# Shaping a minibinder against a putative pterin-4-alpha-carbinolamine dehydratase

The target, a bacterial putative pterin-4-alpha-carbinolamine dehydratase: MKPSTKLSPSEIAERLKSLPGWRLENGAILREYTTDGWPTTLMLVNAIGFFAEAADHHPDLAISWGKVQVKLWTHSAGGITASDVELAQLIERTALWRPQAGSSALRGTTKKFVGS

The starting design, a 90-residue minibinder: GLTVRVERFENAAGDIVTIYTYEYPADDDEESSRAALDAWMLTNEQLERRMGSKNATYTISFRDRRAVRPSGEEYILYRLRLEITERRRR

Computed backbone of the complex, before any changes:
Amino acid sequence: MKPSTKLSPSEIAERLKSLPGWRLENGAILREYTTDGWPTTLMLVNAIGFFAEAADHHPDLAISWGKVQVKLWTHSAGGITASDVELAQLIERTALWRPQAGSSALRGTTKKFVGS
Amino acid sequence: GLTVRVERFENAAGDIVTIYTYEYPADDDEESSRAALDAWMLTNEQLERRMGSKNATYTISFRDRRAVRPSGEEYILYRLRLEITERRRR
């Protein structure tokens, strides 16, 4: 395991500019996603779990019916590191992803699914 | 392998809290890989069993730490923790 360097407050603020919906709170970065129900919630939890396993970096998740909160920080560093930001970026790109309307061969779901 | 601990108590707010703690080595071998799969599958089982109860919330956290085998060899121990808080009003 490679040691991670804690980001300064100014570095975090800069990185968060590209992560709309993510916020700094109590030494971690956080994001809440809504869903249209429990099946979608479980699908999202497992999708996040898949990426966390592949990255060998895991968020804390707080889950209730129709909502998933993702919390990222690096315990060994005592703060937020580049690993947290990179995983947050991947989650943001994928959790709300939909085929581009009008140009994709994919139709996309008609359900509300995962929301902001 | 996999170590499983379960704790259950009532917190100060009167909610019933159940905590499943799954610990397993981060070693790259079949036994450790099986333990990791079991921990994740058991966590999913708890989530599925609840069917998204609106009076419950779930916290999943993952940690690692250095541990020492009886031989003295250091290794990484993973801890997957599922906390379920069920609101109850009296």

Let us begin with the site, which had two neighbouring parts. One was an exposed strand of the target, running from Asp60 to Ser64, with Asp56 and His58 in the loop before it and Trp65 just after it. The other was a helical surface bearing Trp38, Leu42, Asn46 and Gly49. Nothing here rests on measurement, as every structure and every outcome is a computed prediction.

The starting binder laid its third strand alongside the target's strand, with backbone hydrogen bonds from binder Tyr58 to target Ile63 and from binder Ile60 to target Leu61. Its first helix covered the helical surface, where Trp40 rested on target Gly49, Asn44 hydrogen-bonded to target Asn46, and Leu47 lay against target Trp38 and Leu42. Each mutant was made from the best design so far, which we will call the parent sequence, and was compared with it.

## The loop, the paired strand and the first helix

We start with G52L, in the binder loop that followed the first helix. This mutant scored far below the parent sequence. Gly52 had only grazed target Trp38 and Trp65, yet with leucine there the binder could no longer be placed on the target with confidence. Glycine can adopt backbone angles that other residues find costly, and it fits where there is no room for a side chain. Either property may have mattered here.

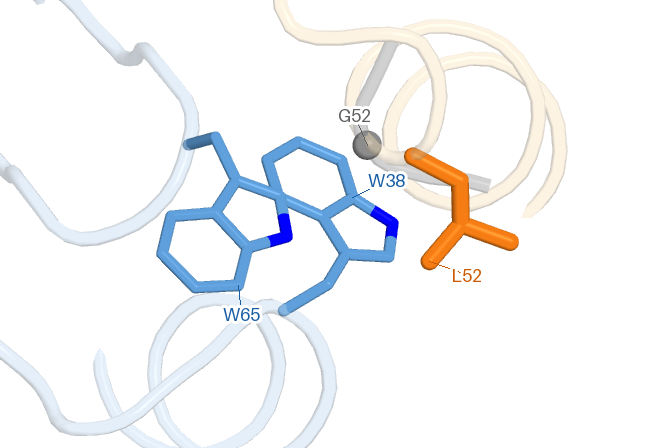
G52L is laid onto the earlier design's pose, with the old residue in gray, the new side chain in orange, and target Trp38 and Trp65 in blue. The close-ups each come from a single predicted structure, whose polar contacts are dashed; the description keeps to bonds found in a majority of the models.

Next came T59K+F62A, on the binder's third strand, and the modelled interface deteriorated sharply. Thr59 had made only slight contact with target Leu61, while Phe62 had leaned on target His58. The mutant gave no reliable arrangement of the two chains. Removing an aromatic ring from against a histidine is a plausible cause, but the new lysine arrived at the same time, so we cannot divide the blame.

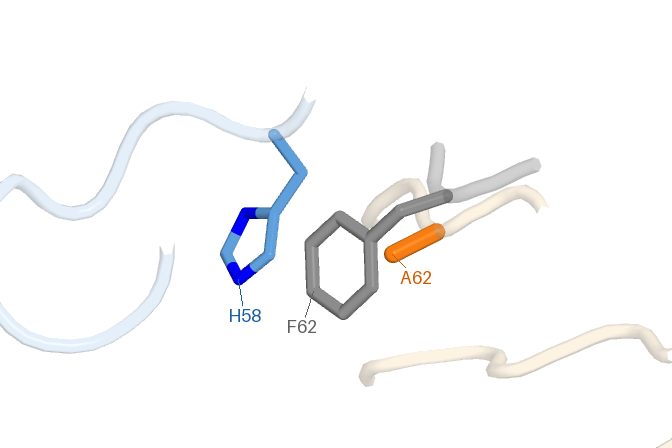
F62A is shown beside target His58.

With L47M, in the first helix, the binder was more likely to bind, by the model, and this mutant became the parent sequence. Leu47 had contacted target Trp38 and Leu42 and made a backbone hydrogen bond to Trp38. Of these, Met47 kept only the packing against Leu42, so the contacts alone do not explain the gain. Methionine is unbranched and more flexible than leucine, and it may have settled more easily onto this hydrophobic patch.

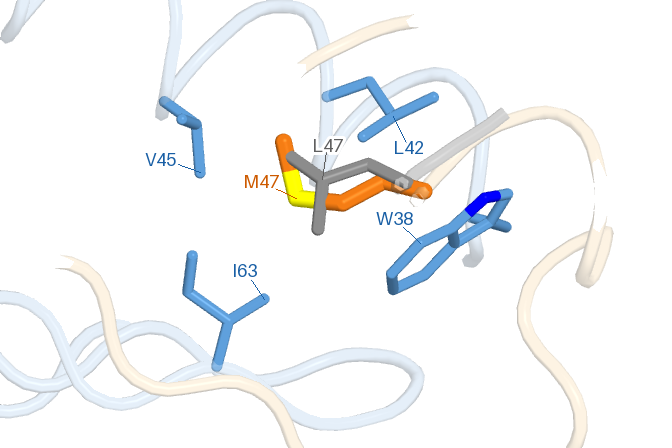
L47M is shown with target Trp38, Leu42, Val45 and Ile63.

## Around target Leu61 and Ile63

Back on the third strand, A56I+I60V scored far below the parent sequence. Binder Ala56 had just reached target Ser64, whereas Ile60 had both paired its backbone with target Leu61 and pressed its side chain against target Ile63. No dependable complex emerged for the mutant. Valine is one carbon smaller than isoleucine and could have left a gap, though the added bulk at position 56 could equally have caused trouble.

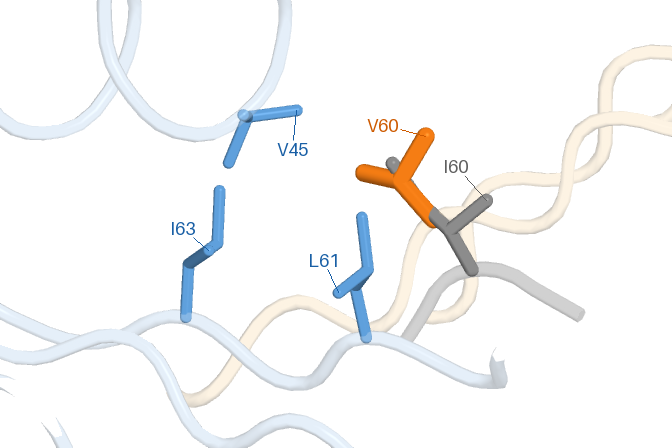
I60V is shown with target Val45, Leu61 and Ile63.

The pair K54T+Y58V made the binder much less likely to bind, by the model. Lys54, in the binder's loop, had lain against target Trp65, and Tyr58, on the strand, had covered target Trp38 and Ile63. With both shortened, the binder's placement became uncertain. A lysine's long carbon chain can pack along a tryptophan ring in a way that threonine cannot match, and valine has far less reach than tyrosine. Neither mutation was tried alone, so either or both could have been responsible.

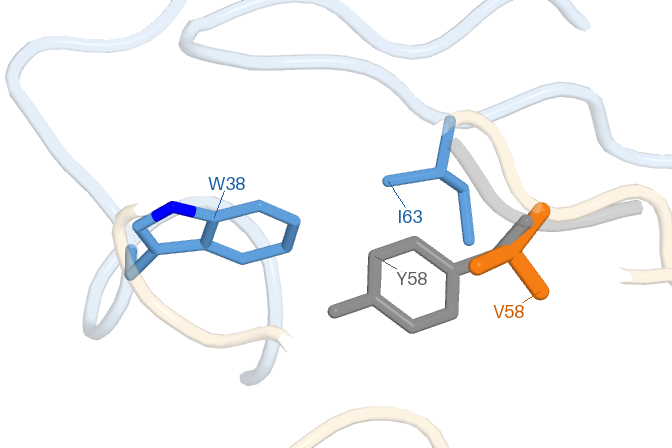
Y58V is shown with target Trp38 and Ile63.

Now take a single mutation, I60H. The modelled interface deteriorated severely. Where isoleucine had offered a hydrophobic surface to target Ile63, histidine brought a flat, polar ring, and the prediction no longer settled on a trustworthy complex. Histidine has the same backbone groups for pairing with target Leu61, so the result suggests that the side chain mattered too.

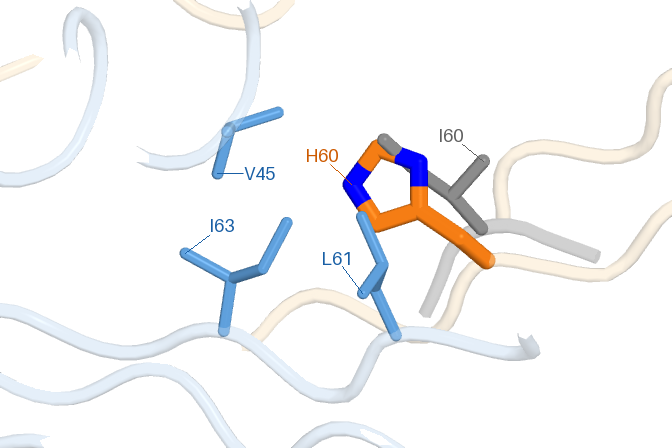
I60H is laid onto the earlier design's pose, near target Val45, Leu61 and Ile63.

At the same position, I60W also scored far below the parent sequence. This time there was a complex to inspect. Binder Trp60 kept the backbone hydrogen bond to target Leu61 and packed against target His58 and Leu61, but the contact with target Ile63 was gone. Taken with the histidine result, this suggests a space suited to a compact aliphatic side chain, where a large ring could find other contacts without making up for the poorer fit.

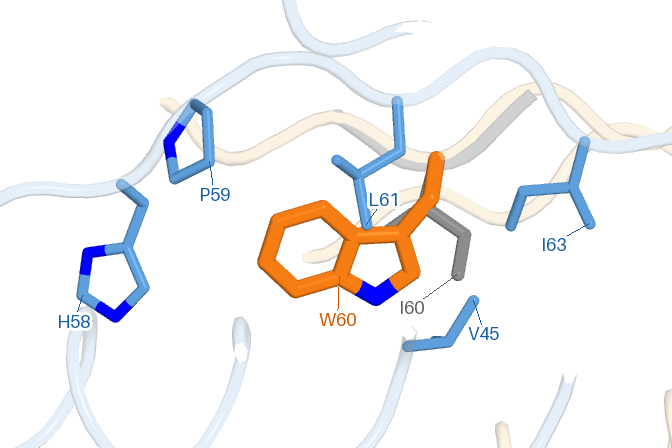
I60W is shown among target Val45, His58, Pro59, Leu61 and Ile63.

In the loop, M51L left the binder far less likely to bind, by the model. Met51 had only brushed target Trp38, and the leucine mutant could not be positioned with any confidence. So faint a contact does not account for so large a loss. One possibility is that leucine's branching crowded a spot that a slender methionine could thread through.

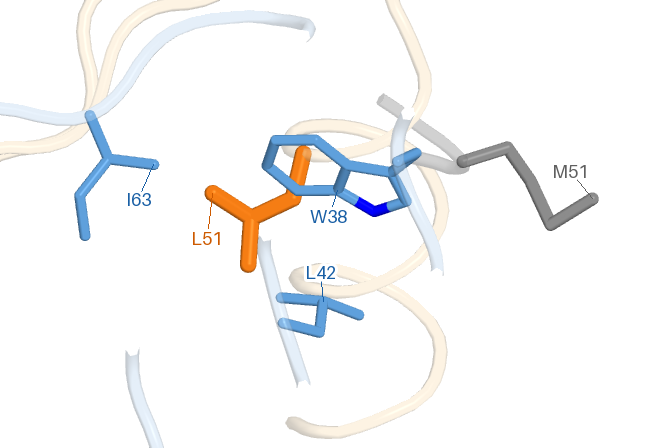
M51L is laid onto the earlier design's pose, with target Trp38, Leu42 and Ile63.

Then came I60V+S61K, with which the modelled interface deteriorated badly. Binder Ile60 had been engaged with target Leu61 and Ile63, while Ser61 had hardly met target Asp60. We might imagine a lysine pairing with that aspartate, but there was no credible complex in which to see it. Both mutants containing Val60 had now fared poorly, which fits a preference for isoleucine, although each carried a second mutation.

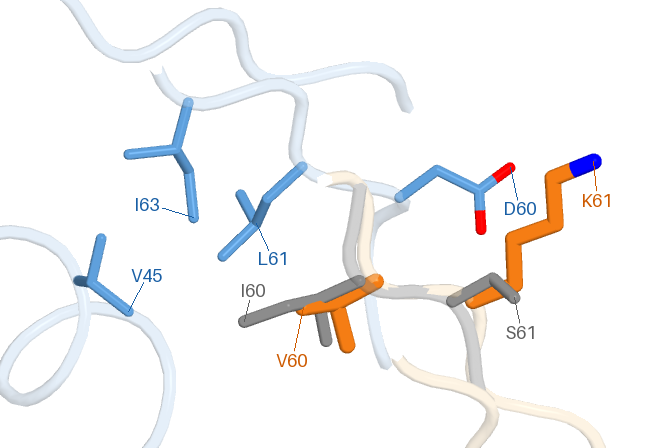
I60V+S61K is laid onto the earlier design's pose, with target Val45, Asp60, Leu61 and Ile63.

## The first helix and the target's aspartates

S33R, in the binder's first helix, scored above the parent sequence and was carried forward along with L47M. Neither serine nor arginine at this position made a lasting contact with the target. Further along the helix, however, binder Trp40 gained packing against target Val45. The effect was presumably indirect. Arginine favors helices more than serine does and may have steadied this one, or its charge may have suited the acidic residues of the site from a distance.

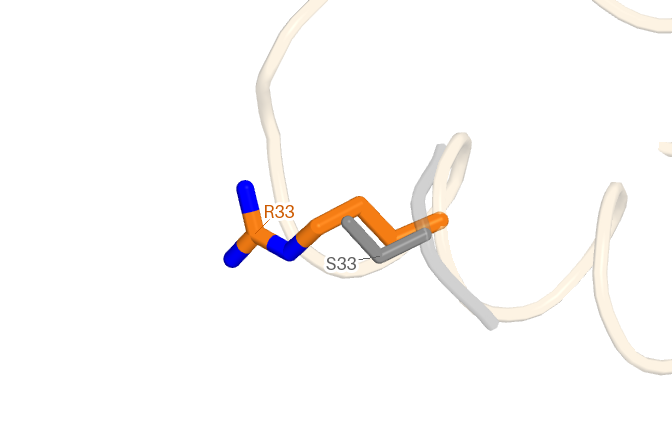
S33R is shown with no target residue close enough to be drawn.

With R63N, on the third strand, the binder was less likely to bind, by the model. In the parent sequence, Arg63 formed a salt bridge with target Asp60, and it both hydrogen-bonded to and lay against target His75. Asn63 held no steady contact at all. The simplest reading is that a short, neutral side chain lacked the reach and the charge for this polar patch.

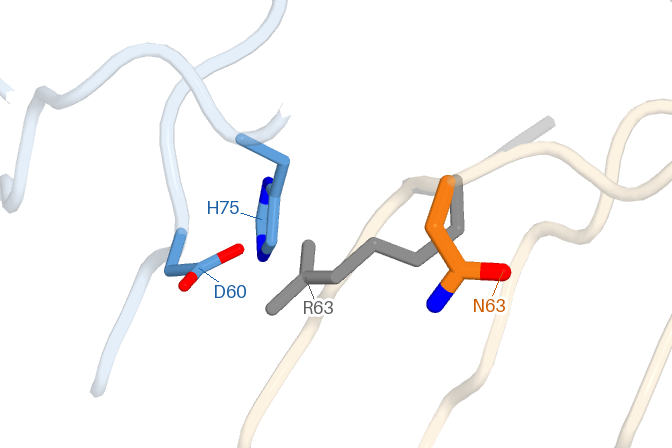
R63N is shown with target Asp60 and His75.

Y58A+R63E scored about level with the parent sequence and was not kept. Binder Glu63 lost the arginine's contacts with target Asp60 and His75. Ala58 preserved the backbone hydrogen bond to target Ile63 but gave up the tyrosine's packing on Trp38 and Ile63. Meanwhile, binder Met51 gained packing against target Trp38, Ile63 and Ser64, apparently taking over the surface that the ring had vacated. A benefit there may have offset a cost of putting glutamate near an aspartate, but the two effects were not separated.

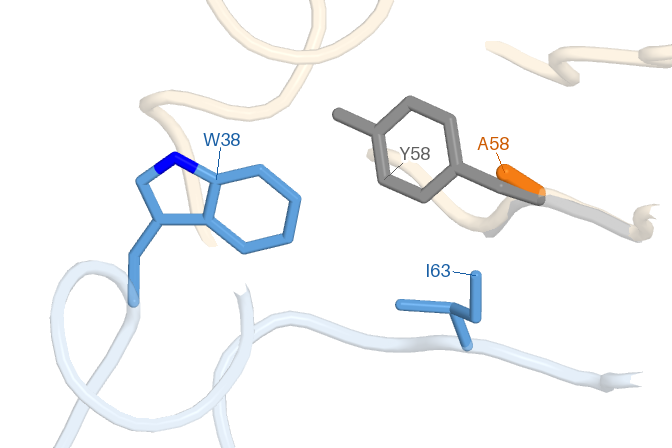
Y58A is shown with target Trp38 and Ile63.

For Y58A+Y78R, the modelled interface improved, and both mutations entered the parent sequence. Ala58 again kept its backbone pairing, and Met51 again settled against target Trp38, Ile63 and Ser64. On the binder's fourth strand, Tyr78 had hydrogen-bonded to target Asp56 in the starting design but by now scarcely reached it. Arg78 made a salt bridge with that aspartate and also rested against target His58. A long, positive side chain makes chemical sense beside this loop, yet the credit belongs to the pair, since neither mutation was examined alone.

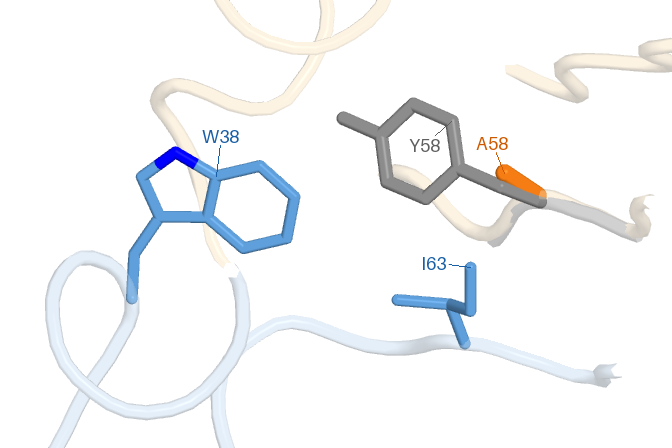
Y58A is shown beside target Trp38 and Ile63.

## Target Asp60 and the helical surface

S61Y left the modelled interface about as good as before. Binder Tyr61 packed against target Asp60, which the serine had only skimmed. Elsewhere, binder Trp40 lost its packing on target Val45 and Asn46 and its hydrogen bond to Asn46, and gained packing and a hydrogen bond with target Glu53. The added and exchanged contacts brought no net advantage, and the parent sequence kept its serine.

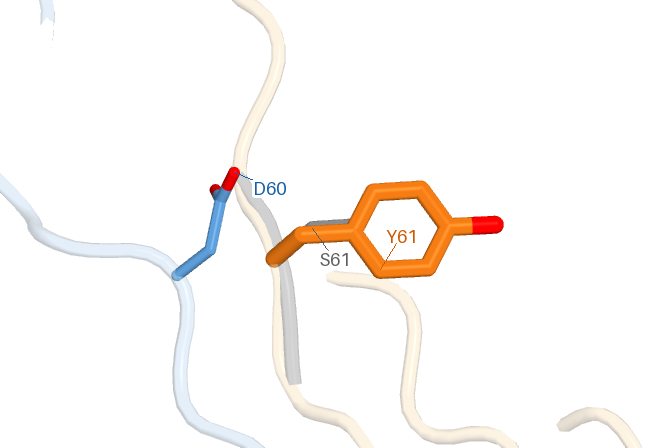
S61Y is shown beside target Asp60.

M47L, which restored the original helix residue, was about as likely to bind as the parent sequence, by the model. Met47 by this stage lay against target Trp38, whereas Leu47 touched both Trp38 and Leu42. Binder Trp40 made the same exchange of target Val45 and Asn46 for Glu53. Methionine stayed, but its earlier advantage was no longer evident, which suggests that its value depended on the residues around it.

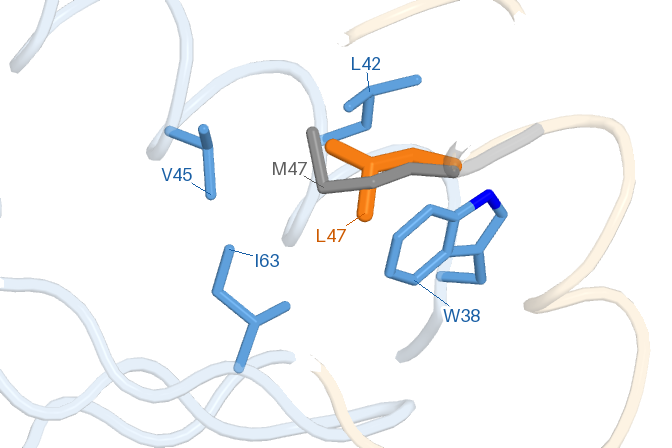
M47L is shown with target Trp38, Leu42, Val45 and Ile63.

R63K scored much the same as the parent sequence and was not adopted. Binder Arg63 had a salt bridge with target Asp60 and packing against His75, while Lys63 made only a glancing contact with His75. Binder Trp40 once more traded its Val45 and Asn46 contacts for target Glu53. Since lysine was tolerated and asparagine, in an earlier parent sequence, was not, positive charge in this region may have mattered more than one particular salt bridge.

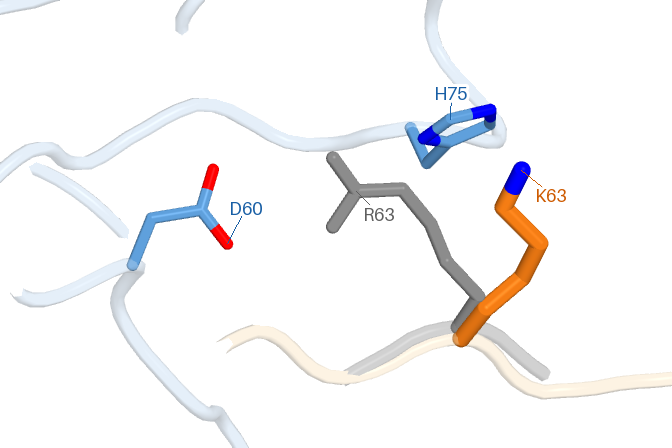
R63K is shown with target Asp60 and His75.

## The whole interface

The best design overall was S33R+L47M+Y58A+Y78R. It scored far above the starting design, and its interface was predicted with confidence.

Its sequence: GLTVRVERFENAAGDIVTIYTYEYPADDDEESRRAALDAWMLTNEQMERRMGSKNATATISFRDRRAVRPSGEEYILRRLRLEITERRRR

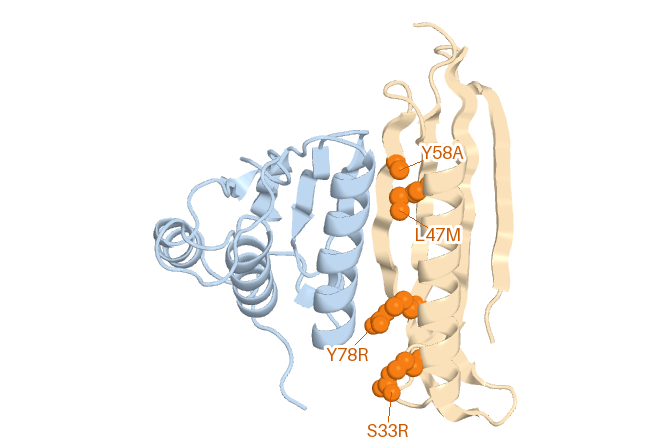
The whole final complex is shown with the target in pale blue, the binder in pale orange, and the side chains that differ from the start as orange spheres.

So what did this target want from a binder? The predictions favored a strand paired with target Leu61 and Ile63 through the backbone of binder positions 60 and 58. Position 60 did best with isoleucine, and both rings tried there were heavily penalized. Position 58 could be as small as alanine, with a flexible Met51 covering target Trp38 and Ile63. On the helix, the favored design kept Trp40 and Asn44 against target Asn46, although neither was varied, and it accepted either methionine or leucine at position 47.

Around that hydrophobic centre, the predictions favored long, positive side chains: arginine or lysine at binder position 63, near target Asp60 and His75, and arginine at 78, facing target Asp56, at least in combination with Ala58. Arg33 helped without any steady contact. The changes to avoid were leucine in place of binder Met51 or Gly52, histidine or tryptophan at 60, and a short, neutral asparagine at 63. With less certainty, because they changed only in pairs, the predictions also favored leaving binder Lys54 against target Trp65 and binder Phe62 against target His58.